Engineer: The target is a bacterial SH3 domain-containing protein: MQALITTAHHTDYPNPIAFRAGERVSIGHEDDEFPCWVRTLTADGNEGWAPLSLLTLAAEGEALAQQDYTARELDVVVGERVRVERELAGWLWAHNEAGQSGWIPASAIAPVS

The starting design is an antibody Fv: VH: QVQLQESGPGLVKPSETLSLTCTVSGFSVSSSNWHWVRQAPGKGLEWLGVIFIDGTTVYNTPFTSRLTISVDTSKNQFSLKLSSVTAADTAVYYCARQLKSGDLHWGQGTLVTVSS VL: EIVLTQSPDFQSVTPKEKVTITCRASQSVSKYLHWYQQKPDQSPKLLIKHASTLESGIPSRFSGSGSGTDFTLTINSLEAEDAATYYCQQDYTLPWTFGQGTKLEIK

Co-folded model of the target and the binder:
Amino acid sequence: MQALITTAHHTDYPNPIAFRAGERVSIGHEDDEFPCWVRTLTADGNEGWAPLSLLTLAAEGEALAQQDYTARELDVVVGERVRVERELAGWLWAHNEAGQSGWIPASAIAPVS
Amino acid sequence: QVQLQESGPGLVKPSETLSLTCTVSGFSVSSSNWHWVRQAPGKGLEWLGVIFIDGTTVYNTPFTSRLTISVDTSKNQFSLKLSSVTAADTAVYYCARQLKSGDLHWGQGTLVTVSS
Amino acid sequence: EIVLTQSPDFQSVTPKEKVTITCRASQSVSKYLHWYQQKPDQSPKLLIKHASTLESGIPSRFSGSGSGTDFTLTINSLEAEDAATYYCQQDYTLPWTFGQGTKLEIK
Repeated sequence: MQALITTAHHTDYPNPIAFRAGERVSIGHEDDEFPCWVRTLTADGNEGWAPLSLLTLAAEGEALAQQDYTARELDVVVGERVRVERELAGWLWAHNEAGQSGWIPASAIAPVS
Repeated sequence: QVQLQESGPGLVKPSETLSLTCTVSGFSVSSSNWHWVRQAPGKGLEWLGVIFIDGTTVYNTPFTSRLTISVDTSKNQFSLKLSSVTAADTAVYYCARQLKSGDLHWGQGTLVTVSS
Repeated sequence: EIVLTQSPDFQSVTPKEKVTITCRASQSVSKYLHWYQQKPDQSPKLLIKHASTLESGIPSRFSGSGSGTDFTLTINSLEAEDAATYYCQQDYTLPWTFGQGTKLEIK
């Protein structure tokens, strides 16, 4: 889906977490603002938010990744066009015209009229 | 280098339509987002609206019923029409190109006076 | 709509003094705030983009700081040519808005 950015988004998150399908991760609490995102610790010691739907509980506080995932966010400015590939729990996986991809809040493409 | 030049009548009568054209040189009008901003004499800057590359327009709330921004690719121009003008619409009108970083490159501005 | 409130509205200053102008947003604009200088009968000139990045060709006595809702433009050692009106502007979300302006005059 093609979309027009109406609210800018910037991230200061230089080392987003990532995991591969089959990788074991530790999980904590759900995010208060974006339900269905859980605090996740990967084996390399990195920590961040991941969609609960990509995880299957293995033991208490641990889960098995169902899919490859990265928490990388995409910087966007007003008036930019993006291609939206999927939506998860208030965030969009989007591609810009320079070929970069990442998560943006769904509010970044809210209608202006 | 990109140049923007506003043009149009300097005097418009009340209740008529203010019509301005921005002529773009050194860049394709179809390849950017374009803005109009105005400044009443002795007052601050007021954003009027934008036309995006895809032709979508967004107008500032006070102008939604009176403002039209359009593009003419054959003349490499974009334009502003503001209907039903009053003395309150007297201002310097600037056209502007939105740069990839989001900030504006401004034209020189043109004064439009609304008077009988 | 995001309201930008500048302080002060007006300041009369002596050359070589440090000048501080503030801009407060009614809600967060992240880093998406710009500072413009406008001299009489001229179009606005970009000084600082994205809160703190000095535009090419602007003297280093100008600097910007802040993020979110509170922003500052600083002129370190004011020069006579800096007499102008200064505006902050947000491009975080539509509609784009400007502060009301700060006029600097030289004593």

How does it sit on the target?

Analyst: The model finds no convincing placement for it. All structures and binding effects here are computed, and experiments might show something different. HC and LC mark the binder's heavy and light chains, each numbered sequentially.

Engineer: What does HC D54→I do in CDR-H2?

Analyst: The aspartate has no assignable partner. The variant is predicted to bind more weakly than the parent, meaning the best design so far. It trades a negative charge for a branched hydrocarbon, but has no reliable pose to explain the loss.

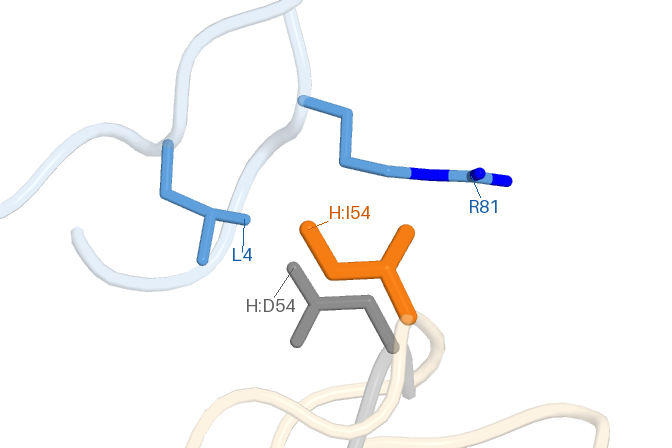
HC D54→I with target L4 and R81, showing the old side chain in gray, the new one in orange and target residues in blue. The close-ups each come from a single predicted structure, whose polar contacts are dashed; a bond that most other predictions lack is treated as absent in the text.

Engineer: And LC T93→Y, in CDR-L3?

Analyst: The threonine's contacts are unknown in this parent. A bulky aromatic in its place is predicted to be damaging. The placement stays uncertain, and so does the cause.

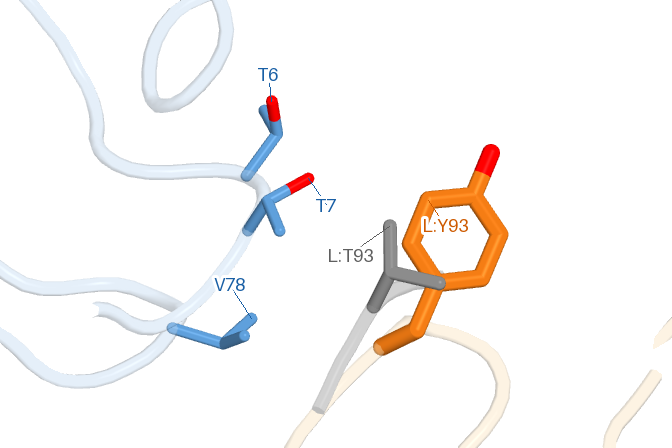
LC T93→Y with target T6, T7 and V78.

Engineer: What about LC Y32→L, in CDR-L1?

Analyst: What the tyrosine touches is unclear. Leucine is predicted to be tolerated, with no real gain, so the parent stays. Swapping the ring for an aliphatic side chain does not settle the pose.

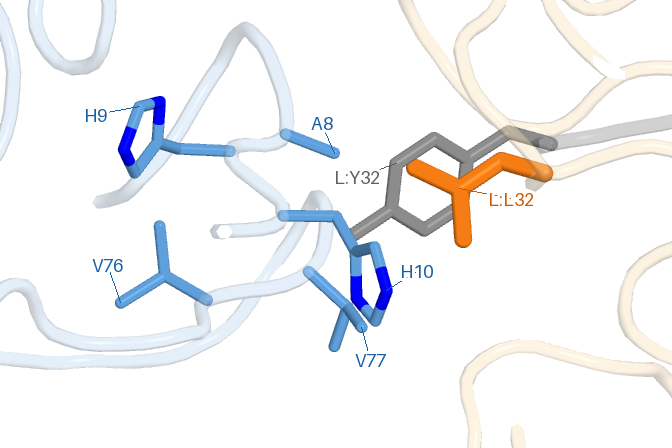
LC Y32→L with target A8, H9, H10, V76 and V77.

Engineer: How does HC S101→M fare in CDR-H3?

Analyst: The serine has no defined contacts. By the model, the variant is less likely to bind. No dependable pose shows why the longer, greasier side chain is disfavored.

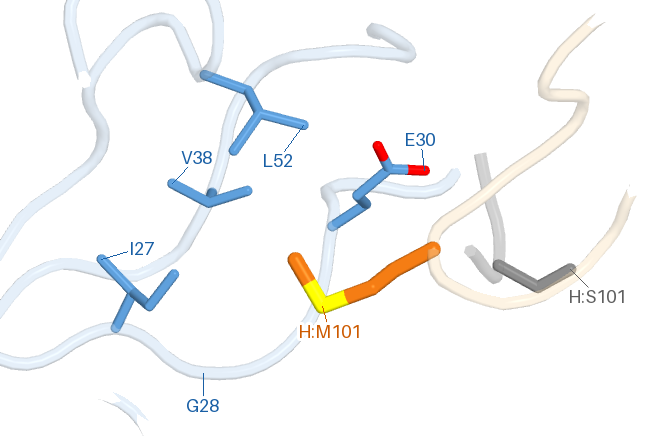
HC S101→M with target I27, G28, E30, V38 and L52, the parent laid onto the variant's pose.

Engineer: And HC I53→V, in CDR-H2?

Analyst: The isoleucine's partners are unresolved. Predicted binding is about unchanged, and the parent is kept. Valine, one carbon smaller, makes no consistent contact with the target.

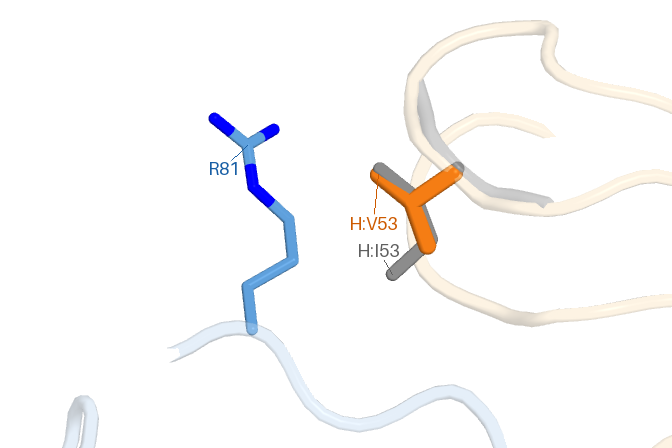
HC I53→V with target R81.

Engineer: What happens with HC N33→H, in CDR-H1?

Analyst: The asparagine cannot be placed against the target in this parent. Histidine is predicted to be tolerated but no better, so it is not carried forward. The pose remains undecided with either polar residue.

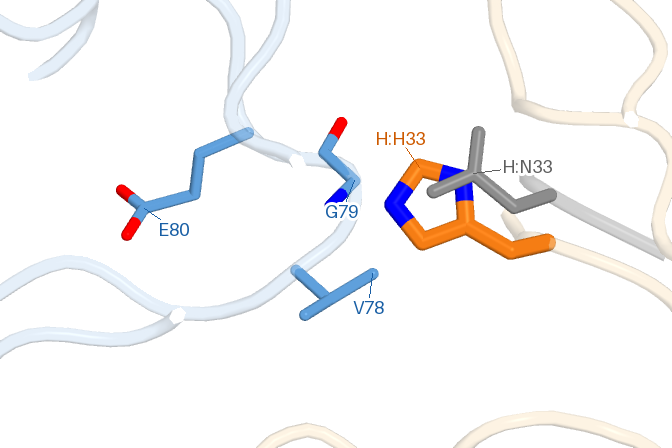
HC N33→H with target V78, G79 and E80.

Engineer: Suppose HC D54→R comes together with LC L94→M, in CDR-L3.

Analyst: Neither original residue has clear contacts, and the pair is predicted to bind more weakly. With no trustworthy pose, the charge reversal cannot be separated from the move to a more flexible methionine.

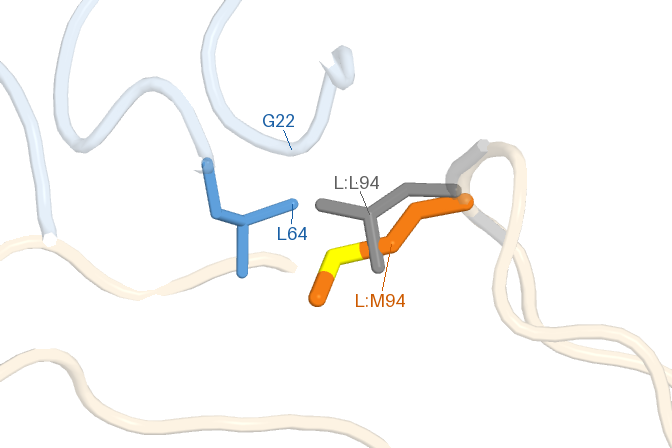
LC L94→M with target G22 and L64, the parent laid onto the variant's pose.

Engineer: What about LC Y92→L with LC T93→N?

Analyst: These CDR-L3 neighbors also lack established partners. The model rates the variant less likely to bind. It loses both a ring and a branched hydroxyl side chain, and its uncertain placement singles out neither.

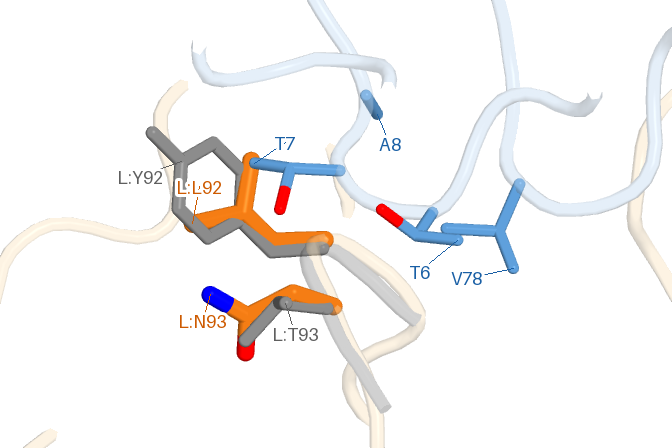
LC Y92→L and LC T93→N with target T6, T7, A8 and V78.

Engineer: And LC Y32→F?

Analyst: The tyrosine, as before, has no assignable contacts. This variant is predicted to bind far more tightly and becomes the parent. The Fv now takes a defined pose, with LC F32 lying against target loop residues A8, H9 and H10. Only a hydroxyl is removed, so that group may be costly to bury or hard to fit. Leucine also lacks it yet brings no gain, which suggests that the flat ring matters too.

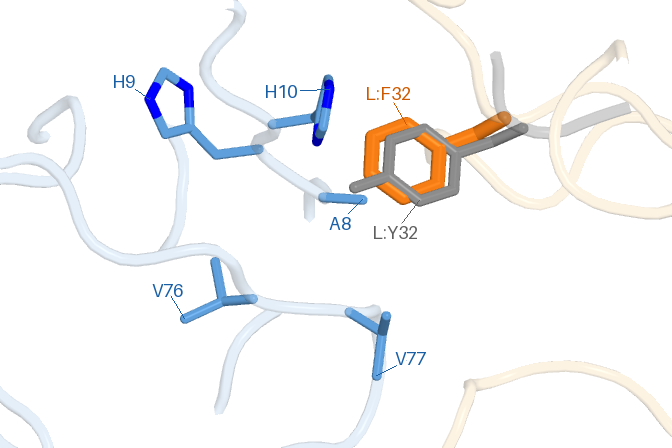
LC Y32→F with target A8, H9, H10, V76 and V77.

Engineer: What does HC T56→P do in CDR-H2?

Analyst: The threonine has no lasting contact with the target. Proline is predicted to be advantageous and is carried forward. It only grazes target R81, on a strand, but the backbone of HC I53 gains a hydrogen bond to that arginine. Proline restricts backbone motion, so it may hold the loop in a shape suited to this bond.

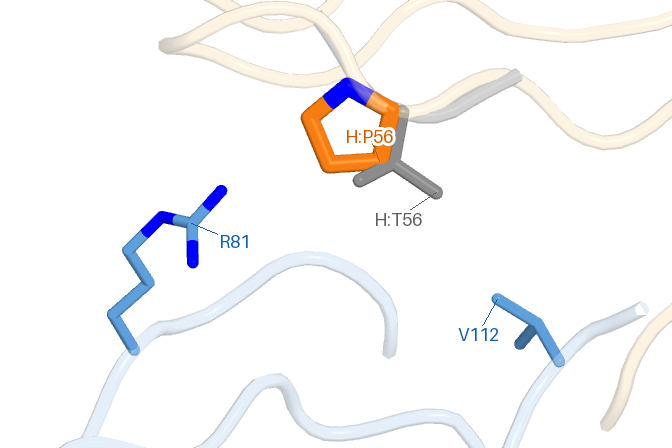
HC T56→P with target R81 and V112.

Engineer: How about HC Q98→E, in CDR-H3?

Analyst: The glutamine hydrogen-bonds to the backbone of target V78. With glutamate, the design is far less likely to bind, by the model, and its defined pose is lost. Glutamine's amide can donate a hydrogen bond to a backbone carbonyl, whereas charged glutamate cannot. The substitution probably removes that bond and puts an unpaired charge in the interface.

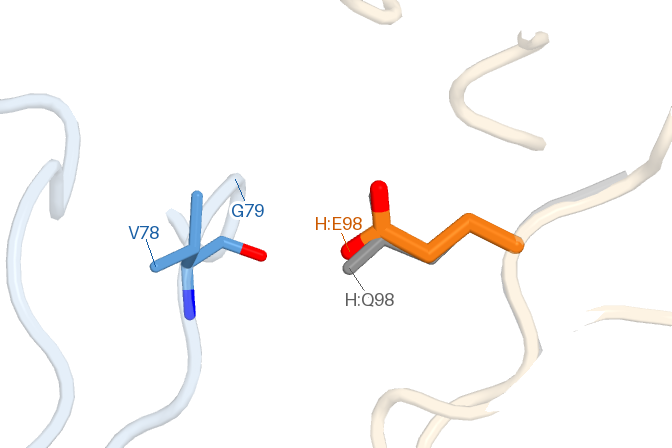
HC Q98→E with target V78 and G79, the variant laid onto the parent's pose.

Engineer: And LC F32→T?

Analyst: The phenylalanine rests against target A8, H9 and H10. The threonine variant is predicted to bind more weakly. The new residue just brushes target A8 and H10, and seems too small to cover the surface that the ring does.

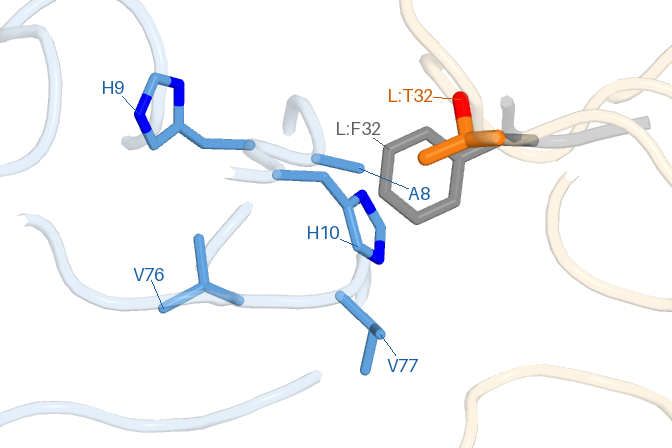
LC F32→T with target A8, H9, H10, V76 and V77.

Engineer: What comes of LC Y92→F together with LC W96→F, both in CDR-L3?

Analyst: The tyrosine sits against target T7 and A8, with a backbone-to-backbone hydrogen bond to A8, while the tryptophan leans on target V78. The pair is predicted to bind more tightly, and this variant becomes the parent. The phenylalanines keep all of those interactions, so the contacts do not explain the gain. Smaller rings without polar groups may suit these largely nonpolar spots, but neither substitution can be credited alone.

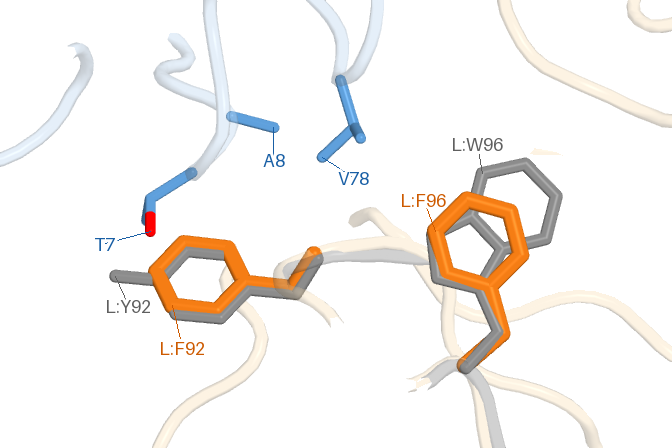
LC Y92→F and LC W96→F with target T7, A8 and V78.

Engineer: What about HC D54→E with HC Q98→W?

Analyst: The aspartate lightly contacts target R81, and the glutamine bonds to the backbone of target V78. The combination is predicted to be severely damaging, and no reliable pose remains. Replacing the amide with a bulky ring is a plausible cause, since HC Q98→E also loses the pose. However, every variant that alters HC D54 fares worse, so that change may contribute.

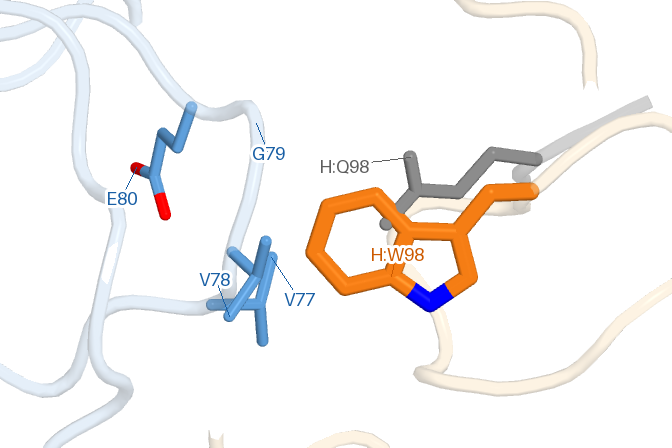
HC Q98→W with target V77, V78, G79 and E80, the variant laid onto the parent's pose.

Engineer: And LC D91→G with LC F92→L?

Analyst: In CDR-L3, the aspartate skims target A8 and V78, and the phenylalanine lies against target T7 and A8. This variant is much less likely to bind, by the model. Both positions keep their contacts, including the backbone bond from LC 92 to target A8. Elsewhere, HC F52 gains packing against target V78, but HC N33 loses its hydrogen bond to the backbone of target G79, and LC K31 no longer rests on target H10. A more flexible glycine, the missing ring or both may shift how the whole Fv sits.

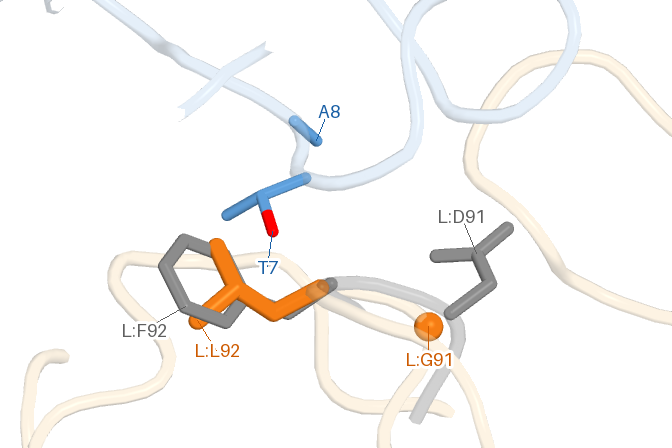
LC D91→G and LC F92→L with target T7 and A8.

Engineer: Which design ranks highest overall?

Analyst: The one carrying HC T56→P, LC Y32→F, LC Y92→F and LC W96→F: VH: QVQLQESGPGLVKPSETLSLTCTVSGFSVSSSNWHWVRQAPGKGLEWLGVIFIDGPTVYNTPFTSRLTISVDTSKNQFSLKLSSVTAADTAVYYCARQLKSGDLHWGQGTLVTVSS VL: EIVLTQSPDFQSVTPKEKVTITCRASQSVSKFLHWYQQKPDQSPKLLIKHASTLESGIPSRFSGSGSGTDFTLTINSLEAEDAATYYCQQDFTLPFTFGQGTKLEIK

It is predicted to bind far more tightly than the start, with moderate confidence in the modelled interface.

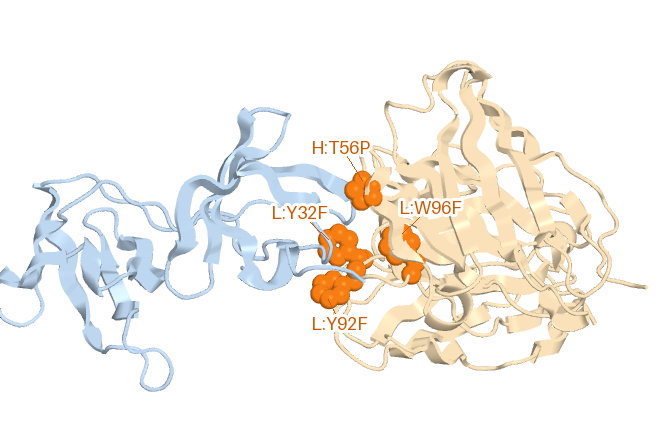
The whole final complex, with the target in pale blue, the binder in pale orange and side chains that differ from the start as orange spheres.

Engineer: So what does this target want from a binder?

Analyst: The predictions favor nonpolar light-chain rings against the target's loops. The clearest case is phenylalanine at LC 32, over target A8 to H10, with LC K31 also meeting H10. LC F92 on target T7 and A8 and LC F96 on target V78 are supported as a pair. LC L94 also covers target V78, and the small, polar LC T93 hydrogen-bonds to target T7 and the backbone of T6.

On the heavy chain, they favor amides that reach the target's backbone: HC Q98 to V78 and, on weaker evidence, HC N33 to G79. Proline at HC 56 appears to support the HC I53 backbone bond to target R81. HC F52 adds packing against target L4 and G79, as HC V58 does against target V112, though no variant tests either.

They disfavor tyrosine, leucine or threonine in place of LC F32, losing the amide at HC 98, and combining glycine at LC 91 with leucine at LC 92. Replacing HC D54 or enlarging LC T93 or HC S101 also looks unfavorable, although no reliable pose shows why.